# An antibody Fv against a winged helix-turn-helix domain

The starting design is a 226-residue antibody Fv set against a winged helix-turn-helix domain-containing protein from Leuconostoc lactis. Nothing here is measured: structures and binding effects are all computational predictions.

Target sequence: MRSTEVLHLSQKEYALLSIFIQHPQKVLTYAVLLRNIWGTHLLQGQNDTLRVTVAHLRRKIGTNAGQQYIGTDVGVGYRWLSPVIMHALLEQ

Starting design: VH: EVQLQQSGAEVVRSGASVKLSCTASGFTFTLYFMHWVKQRPEKGLEWIGWILAERLLSYVPKFQGKATMTADTSSNTAYLQLSSLTSEDTAVYYCNAKVYLIGHIGDYWGQGTLVTVSA VL: DIVMTQSQKFMSTSVGDRVSITCKASQNIDNGLAWYQQKPGQSPKLMIYSADNRQTGVPDRFTGSGSGTDFTLTISNMQSEDLADYFCQQNYIPPYTFGAGTKLELK

This is the structural model for those sequences.
Amino acid sequence: MRSTEVLHLSQKEYALLSIFIQHPQKVLTYAVLLRNIWGTHLLQGQNDTLRVTVAHLRRKIGTNAGQQYIGTDVGVGYRWLSPVIMHALLEQ
Amino acid sequence: EVQLQQSGAEVVRSGASVKLSCTASGFTFTLYFMHWVKQRPEKGLEWIGWILAERLLSYVPKFQGKATMTADTSSNTAYLQLSSLTSEDTAVYYCNAKVYLIGHIGDYWGQGTLVTVSA
Amino acid sequence: DIVMTQSQKFMSTSVGDRVSITCKASQNIDNGLAWYQQKPGQSPKLMIYSADNRQTGVPDRFTGSGSGTDFTLTISNMQSEDLADYFCQQNYIPPYTFGAGTKLELK
């Protein structure tokens, strides 16, 4: 039995979570994520901004039995690792 | 086709409670964030919060104790319960399903439910 | 809470005009701003998200601009179907607050 969790997400974190859970286990490249969340006005240092936002989101959603929900594919992008999207999030 | 069908208008007495519903079709209910928004002509639009699936919700700030969001994934229905009703709760309440997709945002609104609180 | 200010409650306009609606945030919200259109008796409709991204199906005469605290929705070549209330909303930090709205009216 799990209570409803209150989760305070910024717009960027909300958008990241939304995109990830729609595409479980698929690698979403840095370019895809930056374009869809930060839009067409990309600025210098955008990869760092994405990395910070992913780190904040990771901390807020926690882990599934010690494993991160969001995996890093080094040099390529990120992916949602859980095949069971919402059950894993809510089991804490 | 995405549709959000909200429950019908309510006329309720001050001090009572009411539970509004929003039934979704045409999308995977557990993957969309269901937002609730209150609208009064003189006060404009007020965001209440969102719920994802049955369990994950964000932020019901000024509505703490007033509004409770729940969902039933087996019936694809989100609920908003309003308690201890006063005249300030007279408003139209919208459900709004949102999701970020690759290249696009899904943003769908129910038709709104008018709640009228009588003395 | 972040206050969203739309200083113009009403704007008179004519078909064919260029109209600019402004929205000011009480603090930096980066590009976390959306614009909604609402016609009488209807639900709000998302027009612009993330400050300058046009929602699917929205005519290209609608343009969002700005970042930080000052944002603008511009309607070029105003059409009669564009007469509506326009609201900004910040979605940078909860609670996601709305502006009070700007109503476009015919002269």
């Amino acid at each position: 039995m799990r209570s409803t969790e209150v989760l305070h997400l910024s717009q960027k974190e909300y958008a990241l979570l939304s995109i990830f859970i729609q595409h479980p286990q698929k690698v979403l490249t840095y370019a895809v994520l930056l374009r869809n969340i930060w839009g067409t006005h990309l600025l210098q240092g955008q990869n760092d901004t994405l990395r910070v936002t992913v780190a904040h989101l990771r901390r807020k959603i926690g882990t599934n039995a010690g494993q991160q929900y969001i995996g890093t594919d080094v040099g390529v992008g990120y992916r949602w690792l859980s095949p069971v999207i919402m059950h894993a999030l809510l089991e804490q | 086709e995405v549709q959000l069908q909200q429950s019908g208008a309510e006329v309720v007495r001050s001090g009572a409670s009411v539970k509004l519903s929003c039934t979704a079709s045409g999308f995977t209910f557990t993957l969309y964030f269901m937002h609730w928004v209150k609208q009064r002509p003189e006060k404009g639009l007020e965001w209440i919060g969102w719920i994802l699936a049955e369990r994950l919700l964000s932020y019901v700030p000024k509505f703490q104790g007033k509004a409770t969001m729940t969902a039933d994934t087996s019936s694809n229905t989100a609920y908003l319960q309003l308690s201890s009703l006063t005249s300030e709760d007279t408003a139209v309440y919208y459900c709004n399903a949102k999701v970020y997709l690759i290249g696009h945002i899904g943003d769908y609104w129910g038709q709104g439910t008018l709640v009228t609180v009588s003395a | 809470d972040i206050v969203m200010t739309q200083s113009q409650k009403f704007m008179s306009t004519s078909v064919g005009d260029r109209v600019s609606i402004t929205c000011k945030a009480s603090q930096n919200i980066d590009n976390g701003l959306a614009w909604y259109q609402q016609k009488p008796g209807q639900s709000p409709k998302l027009m612009i998200y993330s400050a300058d991204n046009r929602q699917t199906g929205v005519p290209d005469r609608f343009t969002g601009s700005g970042s930080g605290t000052d944002f603008t929705l511009t309607i070029s070549n105003m059409q009669s179907e564009d007469l509506a209330d326009y609201f900004c909303q910040q979605n940078y930090i909860p609670p996601y607050t709305f502006g009070a709205g700007t109503k476009l009216e015919l002269k």

Binder residues carry HC or LC for the heavy or light chain, and all others belong to the target. Numbering runs sequentially along each chain, without an antibody scheme.

HC F33, HC H35 and HC W50 gather around Y14 on a target helix, and HC Y100 lies along the same helix. CDR-H2 runs beside the target's N-terminal loop, pairing backbones with E5 and L7, and also reaches M86 and L90. The light chain meets the stretch from L9 to K12, along with H41. Each mutant is built on the baseline, the best design so far, and compared with it.

## Around the target helices

The first mutant is HC G103R + LC Y92W. The glycine, in CDR-H3, hydrogen-bonds through its backbone to target N36, while the tyrosine, in CDR-L3, only grazes S10 and Q11. The prediction is a decline in affinity from the baseline. The complex cannot be modelled reliably, so there are no new contacts to read, and neither replacement can be blamed alone.

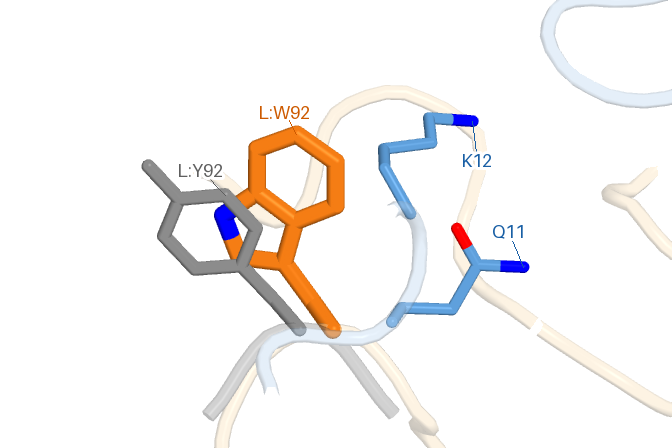
LC Y92W beside target Q11 and K12, with the old side chain gray, the new one orange and target residues blue. Dashes in these pictures mark polar contacts in a single prediction; the discussion ignores those that don't recur across predictions.

HC F33Y adds a hydroxyl to a CDR-H1 ring that rests against target Y14, L17 and S18. This is a predicted loss for binding, and the mutant has no trustworthy placement. My guess is that this snug site offers the hydroxyl neither room nor a partner.

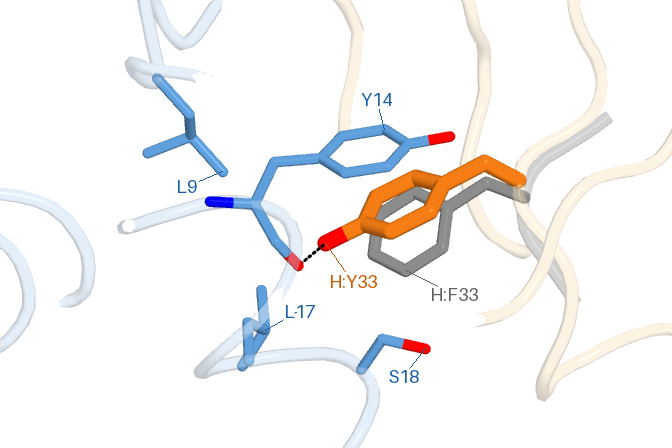
HC F33Y with target L9, Y14, L17 and S18.

HC I102F puts an aromatic ring in CDR-H3 where isoleucine leans on target H23. Set against the baseline, its computed affinity comes out behind. Here too the binding mode is uncertain, though a flat, rigid ring may simply fit less well than a compact branched chain.

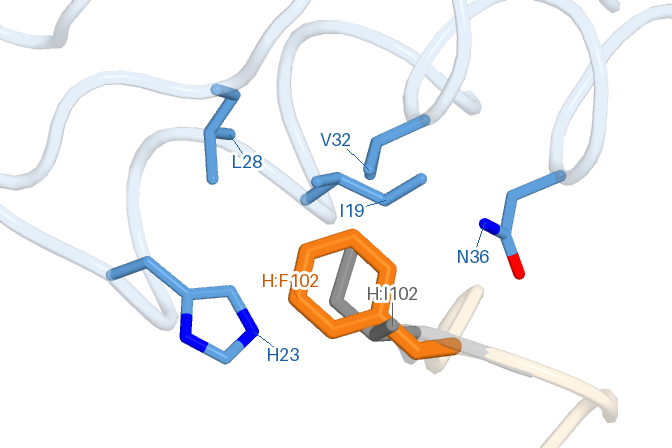
HC I102F among target I19, H23, L28, V32 and N36.

HC G103I revisits, on its own, the glycine whose backbone bonds to target N36. Swap it in and the Fv is expected to be a weaker binder, with no dependable model of the complex. Both mutants that give this position a side chain fall behind, which suggests that the loop needs glycine's small size or conformational freedom.

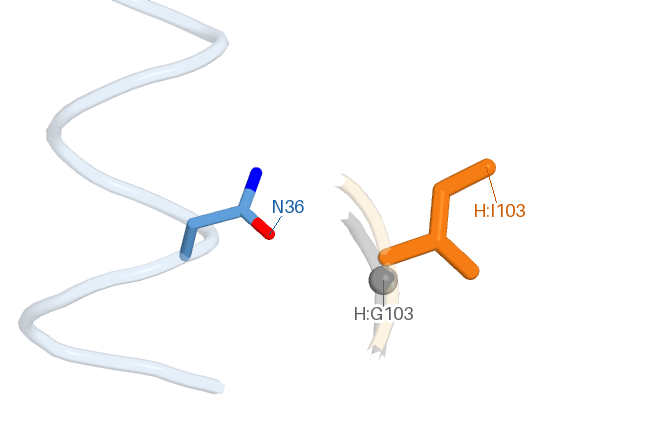
HC G103I next to target N36.

## CDR-L2 and the edges of the site

LC S50R lengthens a CDR-L2 serine that just brushes target Q11 and I37. Predicted binding is better than that of the baseline, and the arginine is kept. It hydrogen-bonds to the backbone of N36 and I37 and lies against I37 and W38. This looks like a guanidinium reaching the exposed carbonyls at the end of a helix, beyond serine's range. Elsewhere, HC Y100 settles against S18 and HC I102 against V32, although HC R55 and HC L57 lose their backbone bonds to E5.

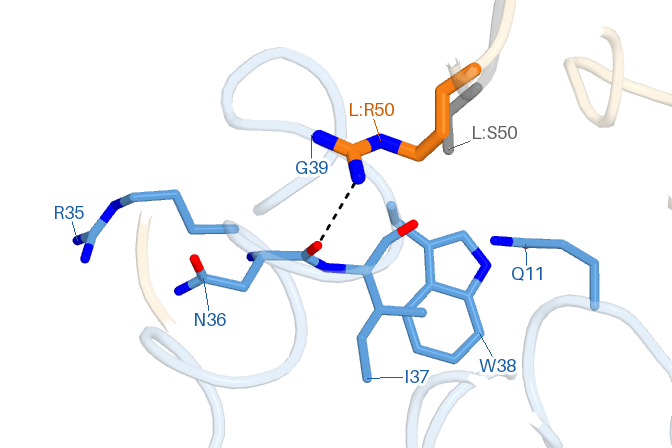
LC S50R with target Q11 and the stretch from R35 to G39.

Next comes HC Y32I + HC L57V. The CDR-H1 tyrosine has no persistent target contact, and the CDR-H2 leucine now pairs only with the backbone of L7. Affinity is estimated to be higher than the baseline's, so both replacements go forward.

HC V57 sits against target T4 and V6 and pairs with both E5 and L7, while HC I32 merely skims Q22. HC R55 recovers its bond to E5, the HC K98 backbone bonds to Y14, and HC L101 reaches H23, though HC I102 lets go of V32. Valine's preference for extended backbone could help the pairing, but this mutant cannot divide the credit.

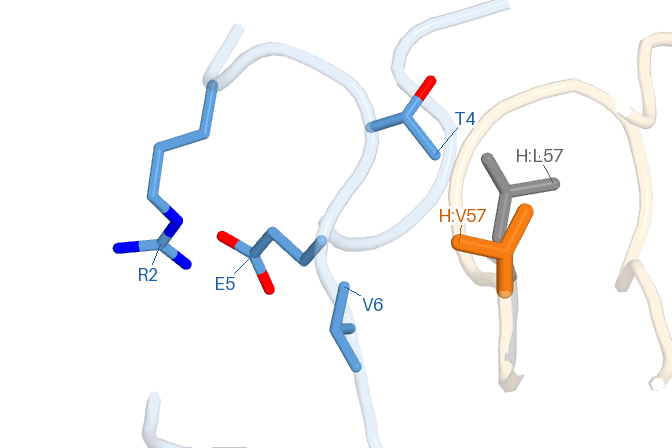
HC L57V beside target R2, T4, E5 and V6.

## The CDR3 loops

LC N91Q adds a methylene to an asparagine that rests on target Q11. The affinity prediction is a decline from the baseline, so asparagine stays. Glutamine makes only glancing contact with Q11; presumably the longer chain carries its amide out of a close fit.

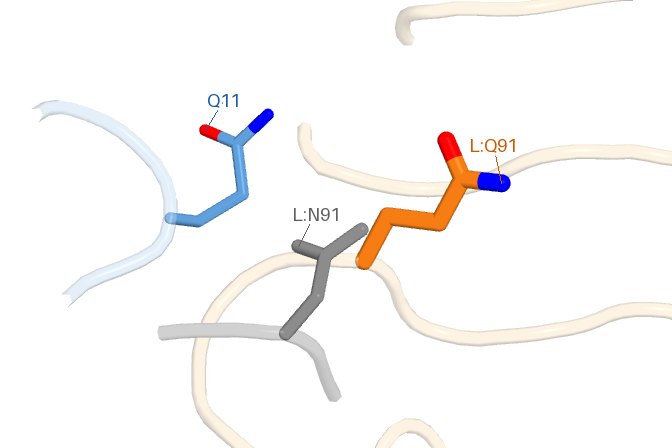
LC N91Q beside target Q11.

HC L101Y replaces a leucine lying against target Q22 and H23. It is a computed gain for binding and joins the baseline. In this model the tyrosine contacts Q22 alone, while over in CDR-H2, HC E54 forms a salt bridge with R2 and HC R55 leans on the same arginine. A broad ring with a polar tip may suit this polar surface, but the local contacts do not really explain the gain.

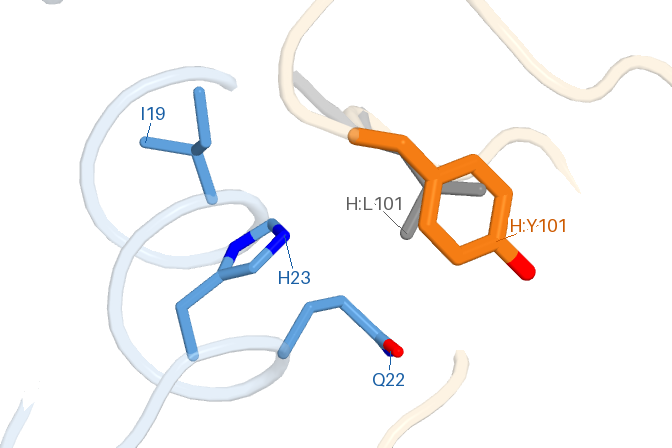
HC L101Y with target I19, Q22 and H23.

HC Y100E puts an acid in place of a tyrosine that hydrogen-bonds to target Q11, covers Y14, A15, S18 and I19, and bonds to S18 through its backbone. The modelled affinity comes out far behind the baseline's. Glutamate keeps the S18 and I19 contacts but gives up Q11, Y14 and A15, and HC K98 and HC Y101 lose Y14 and Q22, respectively. New light-chain bonds to Q11 and K12, including a salt bridge from LC D30, do not compensate. The likely cost is trading a ring that covers the helix for a charge that needs water.

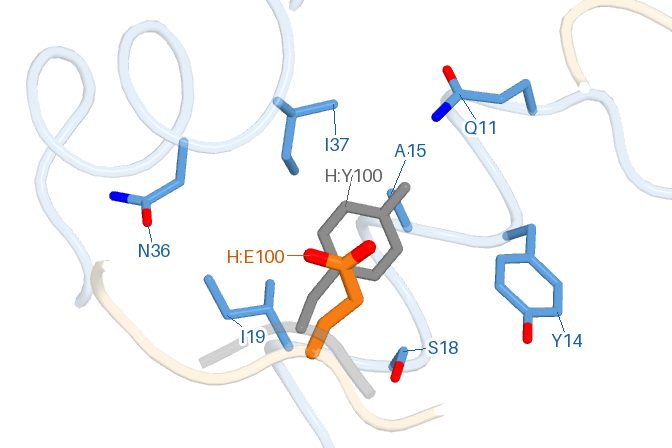
HC Y100E with target Q11, Y14, A15, S18, I19, N36 and I37.

## CDR-H2 and neighbouring CDR-H1

HC L56D changes a leucine that nestles against target E5 and L7. With aspartate there, the Fv is predicted to be a far weaker binder, and its position on the target cannot be established. The replacement probably removes hydrophobic cover from L7 while bringing a negative charge close to E5.

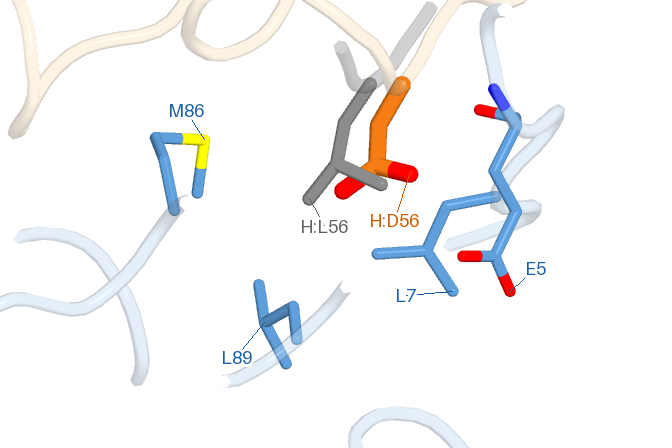
HC L56D, laid onto the earlier design's pose, with target E5, L7, M86 and L89.

HC S58D introduces the same acid two positions along, where serine makes only slight contact with target L7. Binding is expected to be better than the baseline's, and the aspartate is carried forward. It rests against H8 and hydrogen-bonds to it. HC L31 also picks up I85, HC F33 reaches L9, and HC R55 bonds to the S3 backbone while no longer crowding the like charge of R2. The difference from position 56 seems to be the neighbourhood, since a histidine gives the carboxylate a partner.

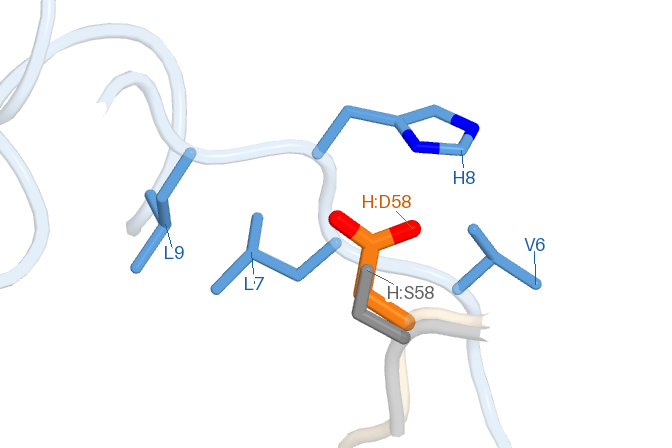
HC S58D beside target V6, L7, H8 and L9.

HC I32Y restores the original tyrosine where isoleucine only skims target Q22. The estimated affinity is far lower than the baseline's. Tyrosine again finds no lasting contact, and HC F33 loses L9, HC W50 loses Y14 and HC Y101 loses Q22. Gains by HC L31 on Q22, HC L52 on I21 and LC N31 on K12 do not make up for it.

This reversion isolates position 32 and shows that isoleucine matters in the present background, probably by helping to seat the surrounding loops. The separate contribution of HC V57 remains unknown.

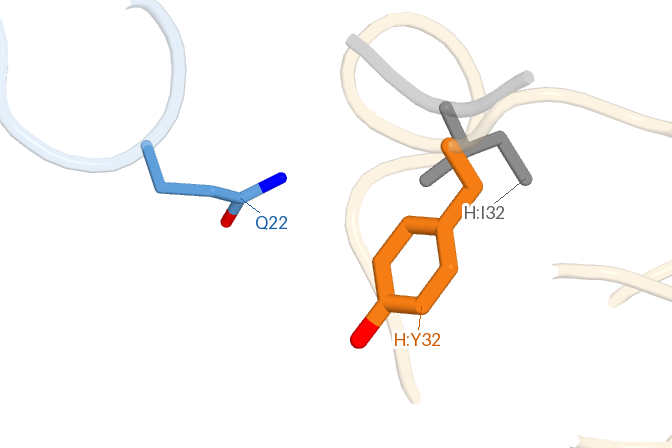
HC I32Y near target Q22.

HC L52Q puts an amide where leucine meets target M86. The prediction is a steep decline from the baseline. Glutamine hardly reaches M86 and the Fv shifts on the target, with HC F33 losing L9, HC Y101 losing H23 and HC R55 losing its bond to the L90 backbone. I read the leucine as a hydrophobic support that helps set the Fv's orientation.

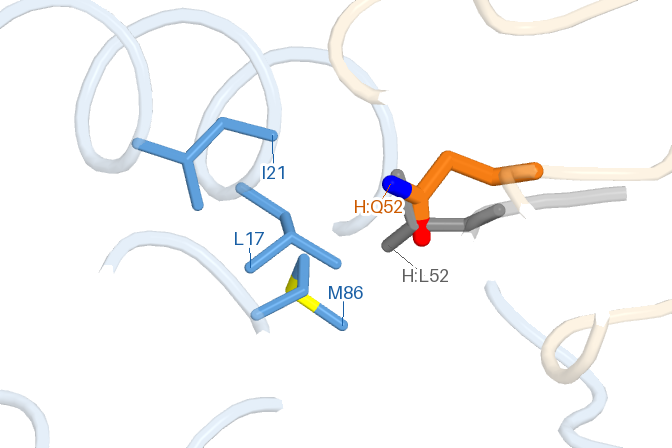
HC L52Q with target L17, I21 and M86.

HC E54S removes the glutamate that forms a salt bridge with target R2. It is predicted to be about neutral for binding, and the baseline keeps its glutamate. Serine only brushes T4, and HC L31 loses I85. The bridge appears to be worth little, as is common for exposed ion pairs near a chain terminus.

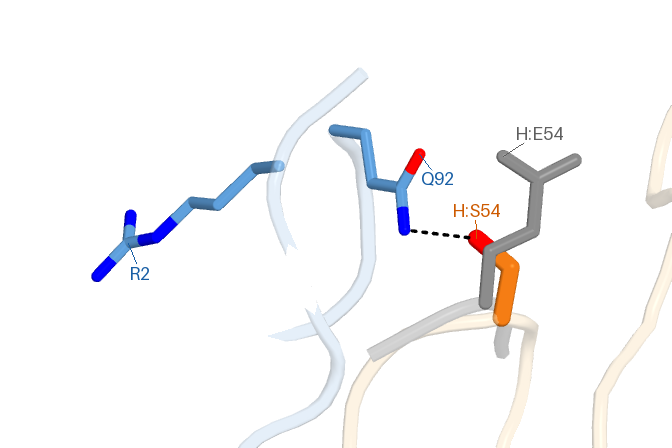
HC E54S with target R2 and Q92.

## CDR-L1

LC N31F replaces an asparagine that hydrogen-bonds to the backbone of target W38. Its computed affinity comes out roughly even with the baseline's, and asparagine is retained. The phenylalanine lies against H41, and LC D52 gains a hydrogen bond to that histidine. One modest set of contacts seems to have been exchanged for another.

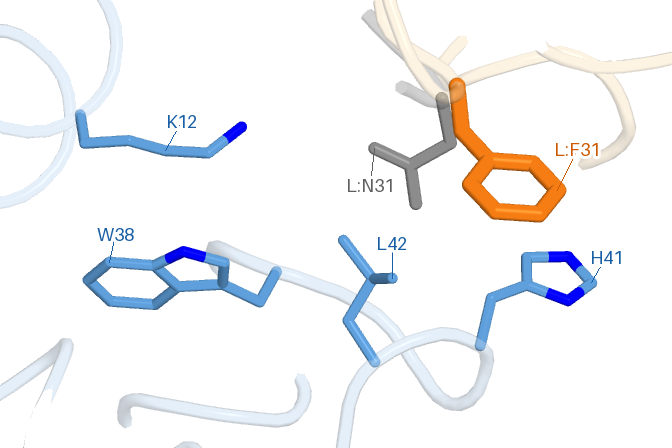
LC N31F with target K12, W38, H41 and L42.

## The assembled interface

The best design overall carries HC Y32I + HC L57V + HC S58D + HC L101Y + LC S50R. It is predicted to bind far better than the start, and its interface is modelled with confidence.

Final design: VH: EVQLQQSGAEVVRSGASVKLSCTASGFTFTLIFMHWVKQRPEKGLEWIGWILAERLVDYVPKFQGKATMTADTSSNTAYLQLSSLTSEDTAVYYCNAKVYYIGHIGDYWGQGTLVTVSA VL: DIVMTQSQKFMSTSVGDRVSITCKASQNIDNGLAWYQQKPGQSPKLMIYRADNRQTGVPDRFTGSGSGTDFTLTISNMQSEDLADYFCQQNYIPPYTFGAGTKLELK

In this model, HC Y101 touches both target Q22 and H23, and HC I102 fits among H23, K26, L28 and V32. LC R50 bonds to the backbone of R35 and N36 and lies along W38 and G39.

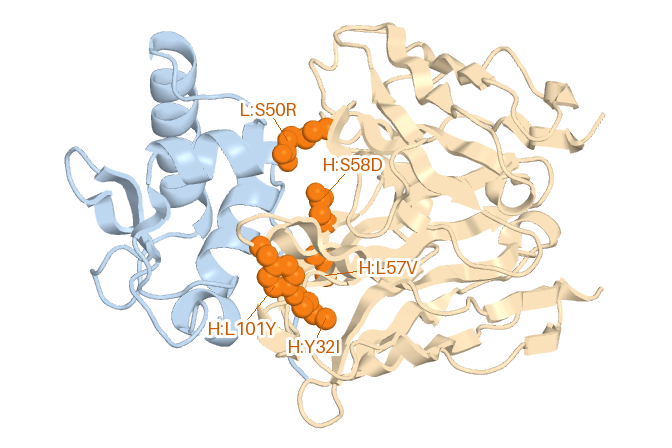
The whole final complex, with the target pale blue, the binder pale orange and side chains that differ from the start as orange spheres.

## What this target wants

The predictions favor aromatic cover for the target helix around Y14, with phenylalanine at HC 33 and tyrosine at HC 100 and HC 101, alongside the untested HC H35 and HC W50. They favor leucines at HC 52 and HC 56 against the hydrophobic surface of L7, M86 and L89, with CDR-H2 paired to the backbone of E5 and L7. Isoleucine is preferred over an aromatic ring at HC 32 and HC 102, as is glycine at HC 103.

Charge is favored where it has a well-placed partner: arginine at LC 50 for the helix-end carbonyls, and aspartate at HC 58 for target H8. HC 54 and LC 31 each tolerate the one alternative tried. On these predictions, avoid acids at HC 56 and HC 100, a polar side chain at HC 52, and extra bulk at HC 33, HC 103 or LC 91.